Substitutions in a Minibinder Against DNA-Deoxyinosine Glycosylase

The target is DNA-deoxyinosine glycosylase, an enzyme that removes the deaminated base hypoxanthine from DNA; the sequence shown may be one domain of it.

Target sequence: MTGEEPRARHFAPVADARTRVLILGSLPGVASLAAGQYYAHPRNGFWRLVGGVIGADLAALPYPARLDALRAAGIGLWDVVGSATRRGSLDQAIRDPEFADLAGLVATLPDLRAIAFNGATAARHGRARLADLWPGERAPDLLALPSSSPAHTLPLAEKARRWDALREYLG

The binder is a helical minibinder of 82 residues.

Starting design: SKSRLEKAADELEKEVSEAGSLTQDEAYELLRKVTQDYGLSAEEIEELAEIVGEVIENQGPDMDLEKLKKAIEKLKEKVRSQ

Folding the sequences together gives this model.
């Protein structure tokens, strides 16, 4: 029996016409899938990092209000991998990836200024998938950020200094 | 009285027991439902994910319901011991 990858393991994008920065992860971890929420693991630094960028205590908000705050600040979310086989939450366990339609999403974002990759796996796949999408047009900047995952052990304050690069695109 | 997480686990056990079959997607949908319905904290979500979510992730696209029921009972036992 051939097993097809489950589609609910890939969240719908968070984005609208206001999106200036699109943040791409690789694939949701198990805690995120269990919650149905981006970056739900309590030790994932995402909400603290982005909260610092936009000057809001996002971790103190209910999840829907976090998404509203991101949208209002011009921040979008998605993941590069649309489906895959993986054991547990680690990116290195990802096998046989099928990729999200990044070109389709980006085409709907008229004010997009930057695409930021949350971690090295997202950056590797995302850069490959986004290459050559803007022939003859001004392309958004592509940034690789240290992963917000607790598996990436750089101290949160050092991650925050790297993630602050997003601020210049949100003004 | 029962904690939010134990109540969520009871509901999850009921849903799994009533299912004839579940796909991996449907199993995650049940976890999302109980997380939202019972207002689970980030720490409760982590515990649900570690005990039940990892069992779901490590199976193929179709769930072994007996393994899933055992994982739910393990969660309930852990919560009761706290």
């Amino acid at each position: 029996m051939t097993g097809e990858e489950p589609r609910a393991r890939h969240f719908a994008p968070v984005a609208d016409a206001r999106t200036r920065v699109l943040i791409l992860g690789s694939l949701p971890g198990v805690a995120s899938l269990a919650a149905g929420q981006y970056y739900a693991h309590p030790r994932n630094g995402f909400w603290r990092l982005v909260g610092g960028v936009i000057g809001a205590d996002l971790a103190a908000l209910p999840y829907p209000a976090r998404l509203d705050a991101l949208r209002a600040a011009g921040i979008g979310l998605w993941d590069v991998v649309g489906s895959a086989t993986r054991r547990g939450s680690l990116d290195q366990a990802i096998r046989d990836p099928e990729f999200a339609d990044l070109a389709g999403l980006v085409a709907t974002l008229p004010d997009l200024r930057a695409i930021a990759f949350n971690g090295a796996t997202a950056a590797r796949h995302g850069r490959a998938r986004l290459a050559d999408l803007w022939p003859g047009e001004r392309a958004p900047d592509l940034l690789a950020l240290p992963s917000s995952s607790p598996a990436h052990t750089l101290p949160l304050a050092e991650k925050a200094r790297r993630w602050d690069a997003l601020r210049e695109y949100l003004g | 009285s029962k904690s939010r997480l134990e109540k969520a686990a009871d509901e999850l056990e009921k849903e799994v027991s009533e299912a004839g079959s579940l796909t991996q997607d449907e199993a995650y949908e049940l976890l999302r439902k109980v997380t939202q319905d019972y207002g689970l904290s980030a720490e409760e979500i982590e515990e649900l994910a570690e005990i039940v979510g990892e069992v779901i992730e490590n199976q193929g696209p179709d769930m072994d319901l007996e393994k899933l029921k055992k994982a739910i009972e393990k969660l309930k036992e852990k919560v009761r011991s706290q």

The starting design laid its second and third helices against the target. From helix 2, Tyr28 packed on the target's Leu33, Leu31 on Ala34, and Asp25 on Pro6 and Ala8. Arg32 and Thr35 hydrogen-bonded to Ala34. From helix 3, Ala42, Ile45 and Ala49 lay against Pro42, Ala35, and Val30 with Ala31, in that order, while Glu46 and Glu57 formed salt bridges with target arginines. The surface they met was a small, greasy helix flanked by arginine-bearing strands and loops.

Structures and outcomes alike were computed by a prediction model, not measured, and real binding may differ. Each step was compared with the current lead, the best design up to that point.

1. The first step combined E46Y, E54Y and P61V. In helix 3, Glu46 packed on the target's Pro42 and paired with its Arg43, and Glu54 packed on Val30; Pro61, in the loop that follows, had no steady contact. Predicted effect on the binder's hold on the target: far looser. The lead was kept. The model could not place any of the three new residues reliably, so no new contacts can be read. Two bulky rings replacing acids may have crowded the interface.

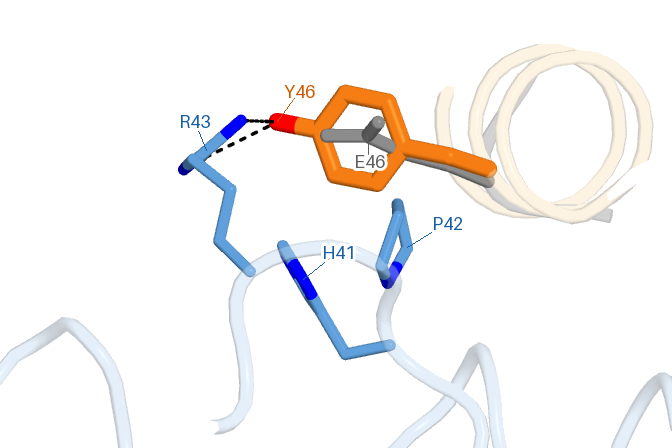
Close-up of E46Y, with the old side chain in gray, the new one in orange, and the target's His41, Pro42 and Arg43 in blue. The close-ups each come from a single predicted structure, whose polar contacts are dashed; a bond that most other predictions lack is treated as absent in the text.

2. The second step was a single substitution, Y28D. Tyr28, in helix 2, packed its ring on the target's Leu33. As a result of Y28D, much of the predicted affinity toward the target was lost, and the lead did not change. Asp28 had no dependable position in the model. The likely reason is polarity: a short, charged side chain is a poor partner for leucine.

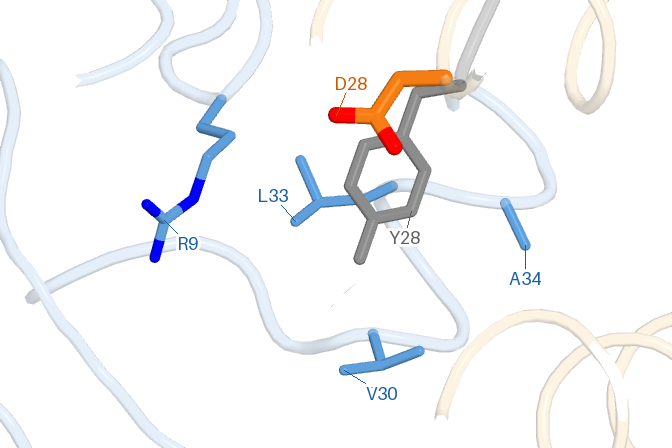
Close-up of Y28D, laid onto the earlier design's pose, with the target's Arg9, Val30, Leu33 and Ala34.

3. This step evaluated D25N, A42R and E54L together. Asp25 packed on the target's Pro6 and Ala8, Ala42 on Pro42, and Glu54 on Val30. The resulting binder was predicted to bind far more weakly than the current lead, which stayed in place. None of the three new side chains was positioned with confidence. All three substitutions made the binder more positive, which probably suits a surface bearing Arg7, Arg9 and Arg43 badly, though their shares cannot be separated.

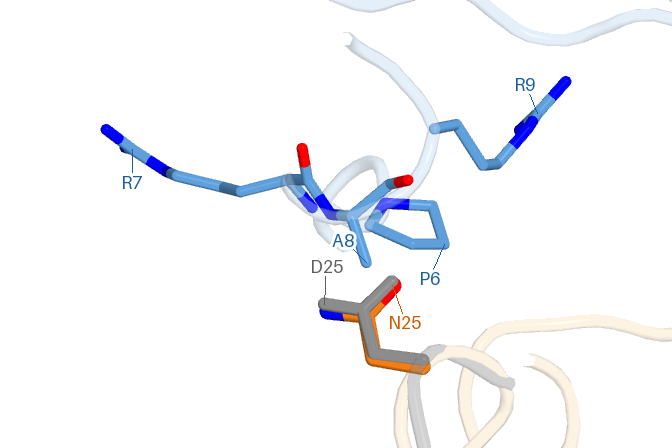
Close-up of D25N, laid onto the earlier design's pose, with the target's Pro6, Arg7, Ala8 and Arg9.

4. Here the paired substitutions were P61K and D62L, neighbors in the loop after helix 3. Neither original residue had a steady contact with the target. The P61K and D62L mutations severely compromised predicted affinity, and the lead was retained. The new residues could not be located reliably, and the contacts do not explain so large a loss. One possibility is that the loop depended on the stiffness of proline.

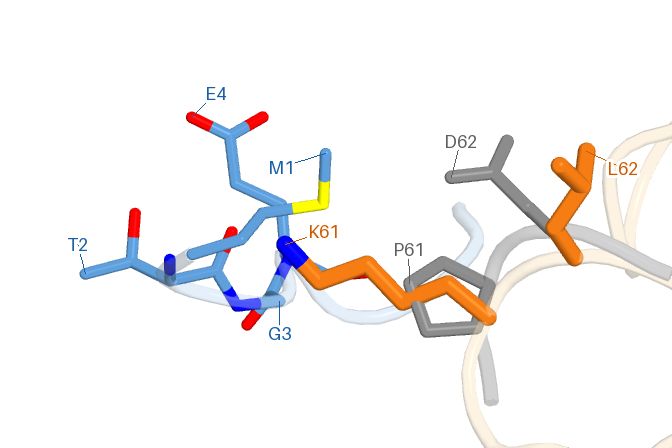
Close-up of P61K and D62L, laid onto the earlier design's pose, with the target's Met1, Thr2, Gly3 and Glu4.

5. The next combination was D25T, A42R and E46R. Asp25 touched the target's Pro6 and Ala8, Ala42 touched Pro42, and Glu46 combined packing on Pro42 with a salt bridge to Arg43. In comparison to the current lead, the binder carrying these substitutions showed a large predicted loss of affinity, and it was set aside. The model gave no trustworthy placement for the new residues. Two acids had gone and two arginines had arrived, so repulsion from the target's own arginines is a reasonable inference.

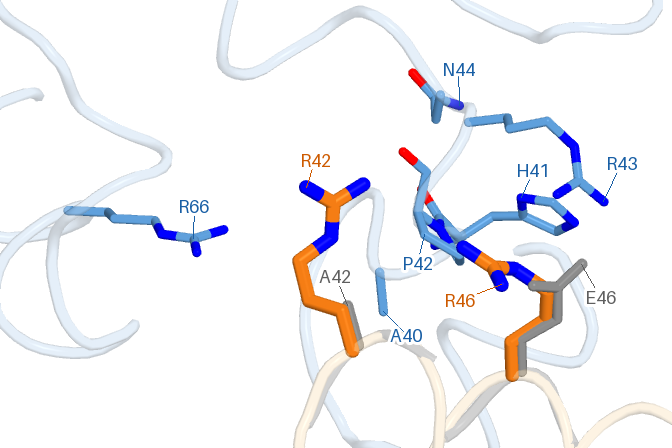
Close-up of E46R and A42R, laid onto the earlier design's pose, with the target's Ala40, His41, Pro42, Arg43, Asn44 and Arg66.

6. The sixth step joined R32Y with E57A. Arg32 shared a backbone-to-backbone hydrogen bond with the target's Ala34 and packed on Ala35 and Gly36. Glu57 formed salt bridges with Arg9 and Arg86 and lay against Val30 and Gly88. For this variant, binding was expected to be much weaker than the lead's, so the lead stood. Neither new residue settled into a clear position. Alanine at 57 can neither pair with arginine nor hydrogen-bond through its side chain, which may account for part of the loss; the share of R32Y is unknown.

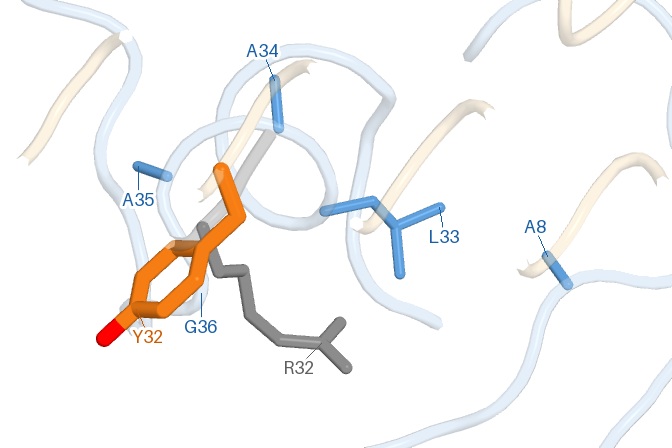
Close-up of R32Y with the target's Ala8, Leu33, Ala34, Ala35 and Gly36.

7. Next came N58D and P61I. Asn58, near the end of helix 3, only grazed the target's Arg87 and Gly88, and Pro61 had no lasting contact. Predicted change in the binder's grip: much looser. The lead was unchanged. Both new residues lacked a reliable placement. So little contact at the outset does not explain the size of the drop, although losing a rigid proline may again have mattered.

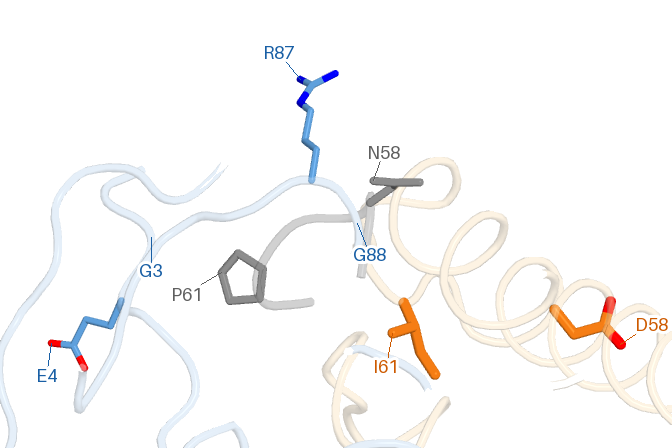
Close-up of N58D and P61I, laid onto the earlier design's pose, with the target's Gly3, Glu4, Arg87 and Gly88.

8. This step brought together T35V, S41N and D62N. Thr35, in helix 2, hydrogen-bonded to the backbone of the target's Ala34 and packed on Ala35. Ser41 and Asp62, both in loops, made no steady contact. As a result of the three substitutions, predicted affinity toward the target was gained, and the triple variant became the current lead. Val35 kept its packing on Ala35 but gave up the hydrogen bond, while Asn41 and Asn62 remained clear of the target. Valine may suit an alanine surface because it is wholly nonpolar, but the gain belongs to the three changes jointly.

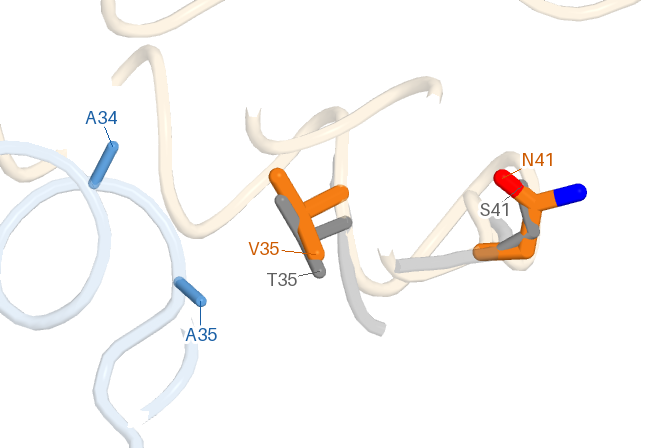
Close-up of T35V and S41N with the target's Ala34 and Ala35.

9. The new lead was then tested with D25G and E50Q. In this lead Asp25 only brushed the target's Arg9, whereas Glu50, in helix 3, formed a salt bridge with Arg43. The variant was predicted to bind more weakly than the current lead and was not carried forward. Gly25 and Gln50 both ended without steady contacts. Each substitution removed a negative charge facing an arginine, a plausible cause of the loss.

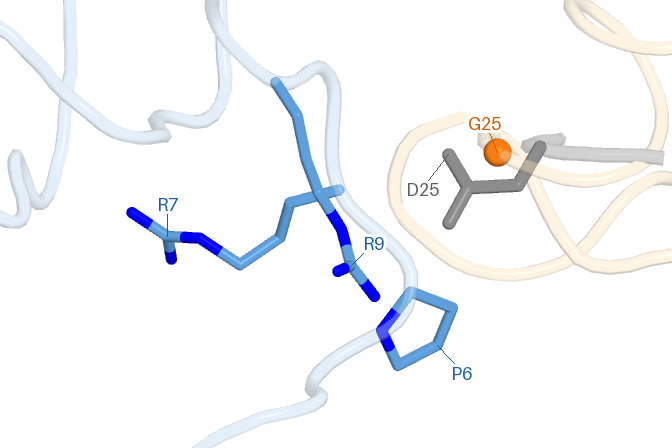
Close-up of D25G with the target's Pro6, Arg7 and Arg9.

10. The tenth step paired E50D with E57Q. Glu50 held its salt bridge with the target's Arg43; Glu57 paired with Arg9 and packed on Val30 and Gly88. Together the E50D and E57Q mutations gave a large boost to predicted affinity, and both were carried forward. Asp50 lost steady contact with the target. Gln57 kept Val30 and used its side chain to hydrogen-bond to the backbone of Arg7 and Arg86. The neutral amide's fit to polar backbone groups is the likelier source of the gain, though neither change was tried alone.

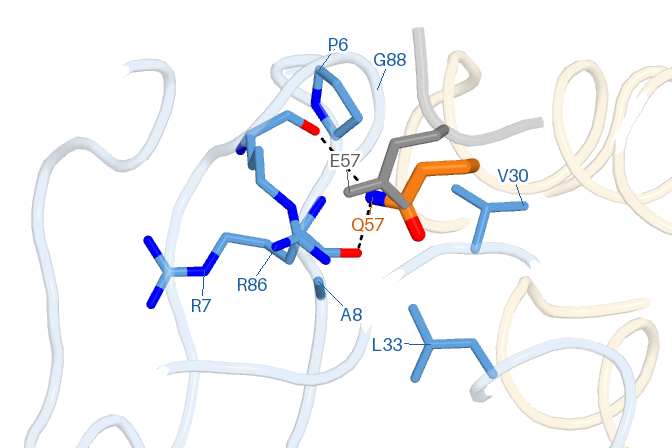
Close-up of E57Q with the target's Pro6, Arg7, Ala8, Val30, Leu33, Arg86 and Gly88.

11. A single substitution followed, E46G. Glu46 packed on the target's Pro42 and formed a salt bridge with Arg43. In comparison to the current lead, the binder carrying E46G showed a predicted gain in affinity, and it took over as lead. Gly46 itself hardly met His41 and Pro42. Around it, however, the binder's Gln24 came to pack on Pro6, Glu43 on Pro42, and Asp50 hydrogen-bonded to His41, while Asn58 lost a hydrogen bond to the backbone of Gly88. Removing a large side chain probably made room for these neighbors.

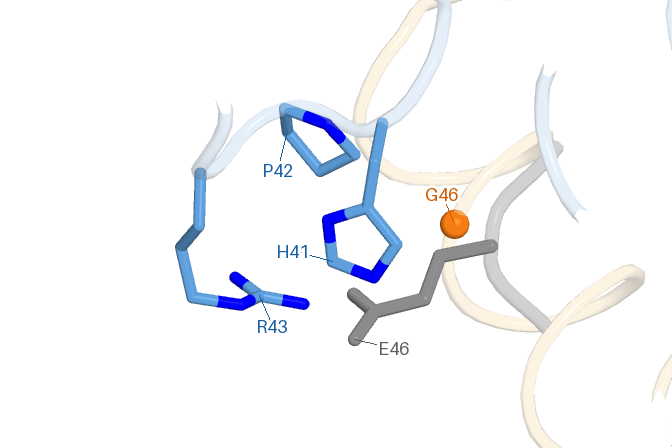
Close-up of E46G with the target's His41, Pro42 and Arg43.

12. Y28L and I45Y were introduced together. Tyr28 now packed on the target's Leu33 and Ala34, and Ile45, in helix 3, on Ala35. For this double variant, we would expect binding far weaker than the lead's, and the lead was kept. Leu28 and Tyr45 could not be placed with any assurance. A bulky tyrosine opposite small alanines may have been hard to fit, but the two effects cannot be told apart.

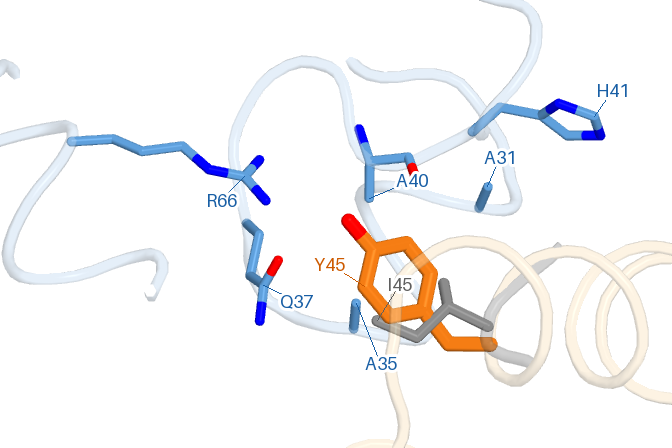
Close-up of I45Y, laid onto the earlier design's pose, with the target's Ala31, Ala35, Gln37, Ala40, His41 and Arg66.

13. The next substitution was L31M alone. Leu31, in the middle of helix 2, packed on the target's Ala34. Predicted effect on the binder's hold: neither clearly tighter nor clearly looser. The lead was not replaced. Met31 packed on Ala34 just as leucine had, though the binder's Glu54 lost a hydrogen bond to Ser89. Both side chains are nonpolar and similar in size, which probably explains the near-equivalence.

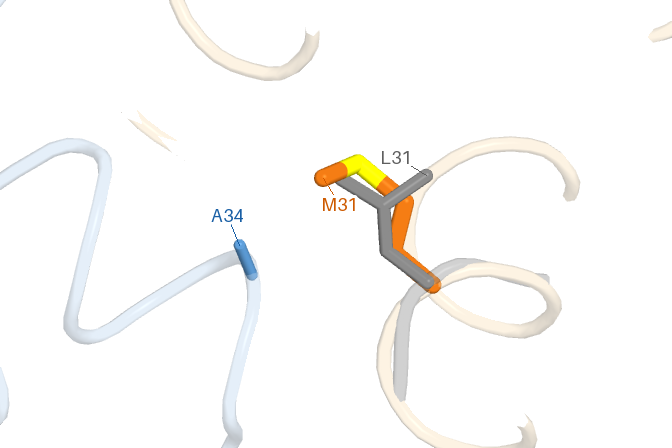
Close-up of L31M with the target's Ala34.

14. L31M was tried again, now with E43W and D50Q. Leu31 packed on the target's Ala34 and Glu43 on Pro42, while Asp50 hydrogen-bonded to His41 and formed a salt bridge with Arg43. As a result of the combination, predicted affinity was lost, and the lead stayed. Met31 kept Ala34, and Trp43 covered Pro42 and Arg43, but Gln50 had no steady contact. Gln24 lost its contacts with Pro6 and the backbone of Arg7, and Glu54 its bond to Ser89; Asn58 regained the backbone of Gly88. Since L31M alone had been neutral, suspicion falls on the other two changes, perhaps through the missing charge at 50.

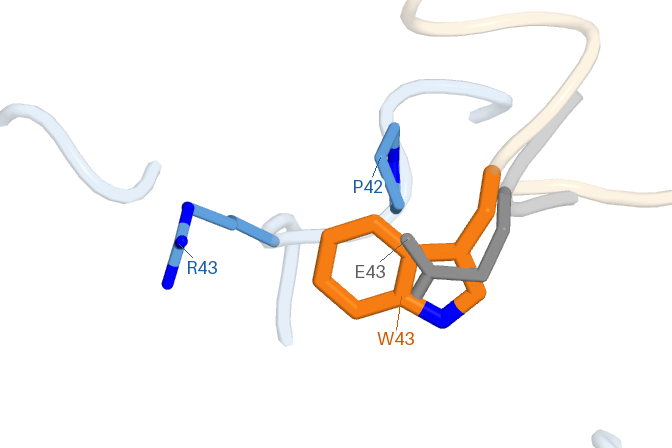
Close-up of E43W with the target's Pro42 and Arg43.

15. This step evaluated A42G by itself. Ala42, near the start of helix 3, packed on the target's Pro42. The variant was predicted to bind about as strongly as the current lead, which was retained. Gly42 made only slight contact with Ala40 and Pro42. The methyl group lost is small, so it probably contributed little.

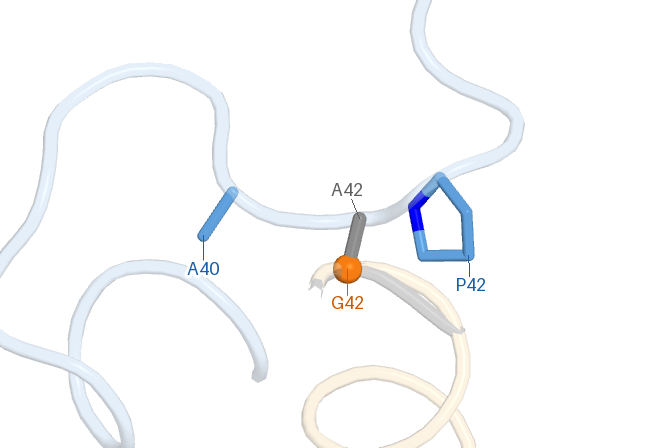
Close-up of A42G with the target's Ala40 and Pro42.

16. Y28F and I45L were then combined. Tyr28 packed on the target's Leu33 and Ala34, and Ile45 on Ala35. The two mutations were predicted to compromise affinity severely, and the lead held. Phe28 packed on Val30 and Leu33, and Leu45 reached Ala34, Ala35 and Ala40. Elsewhere Gln24 lost Pro6 and the backbone of Arg7, and Asp25 lost a salt bridge with Arg9. Extra greasy contact evidently did not compensate, and the lost polar contacts may be part of the reason.

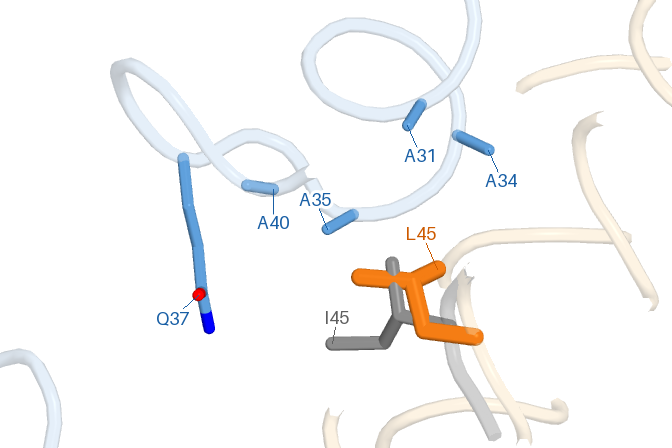
Close-up of I45L with the target's Ala31, Ala34, Ala35, Gln37 and Ala40.

17. This step combined L31I, E54H and Q57L. Leu31 packed on the target's Ala34; Glu54 packed on Val30 and hydrogen-bonded to Ser89; Gln57 packed on Val30 and Gly88, bonded to the backbone of Arg7 and Arg86, and shared a backbone-to-backbone bond with Gly88. In comparison to the current lead, the variant showed a large predicted loss of affinity and was not adopted. The packing at all three positions survived, but the hydrogen bonds of Glu54 and Gln57 did not. Gln24, Arg32 and Val35 also lost contacts. Leucine's side chain cannot hydrogen-bond, a likely contributor.

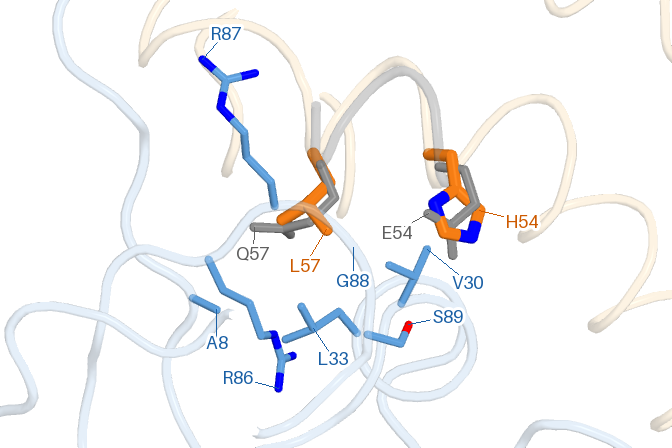
Close-up of Q57L and E54H with the target's Ala8, Val30, Leu33, Arg86, Arg87, Gly88 and Ser89.

The best design overall was therefore the lead from step 11, carrying T35V, S41N, D62N, E50D, E57Q and E46G. Its predicted affinity was far above that of the starting design.

Final design: SKSRLEKAADELEKEVSEAGSLTQDEAYELLRKVVQDYGLNAEEIGELADIVGEVIQNQGPNMDLEKLKKAIEKLKEKVRSQ

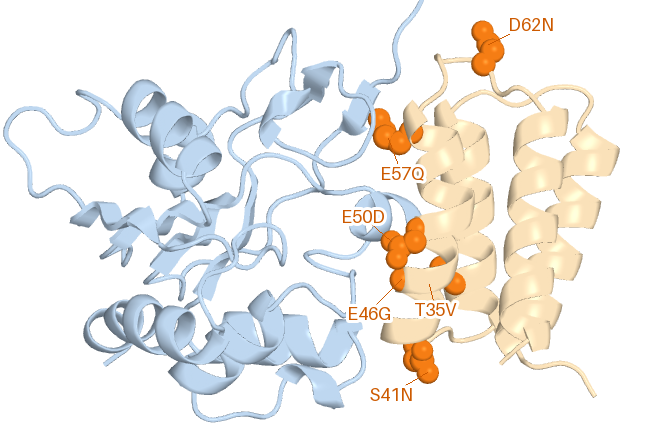
The whole final complex, with the target in pale blue, the binder in pale orange, and the side chains that differ from the start as orange spheres.

What the predictions favor for this target is a snug nonpolar core with selective polar contacts around it. At the core, the binder's Tyr28, Leu31, Val35, Ile45 and Ala49 meet the target's helix from Val30 to Ala35. Position 28 favors tyrosine: aspartate alone was costly, and leucine and phenylalanine failed alongside changes at 45. Position 31 accepts leucine or methionine. Isoleucine is the safer choice at 45, with the same doubt about its partner.

Near the target's Pro42, small residues are favored. Glycine at 46 helped by itself, and alanine or glycine served equally at 42; arginine at either position appeared only in failed combinations. An acid at 50, facing His41 and Arg43, looks preferable to glutamine, and aspartate at 25, near Arg9, to the neutral residues tried, though none of these was tested alone.

At 57, glutamine is favored for its side-chain bonds to the backbone of Arg7 and Arg86; alanine and leucine there belonged to much weaker variants. Glu54 and Pro61 are best left alone, since every variant that changed them fared far worse, always in company. The things to avoid are added positive charge near the target's arginines, bulk around Pro42, and greasy replacements that sacrifice hydrogen bonds.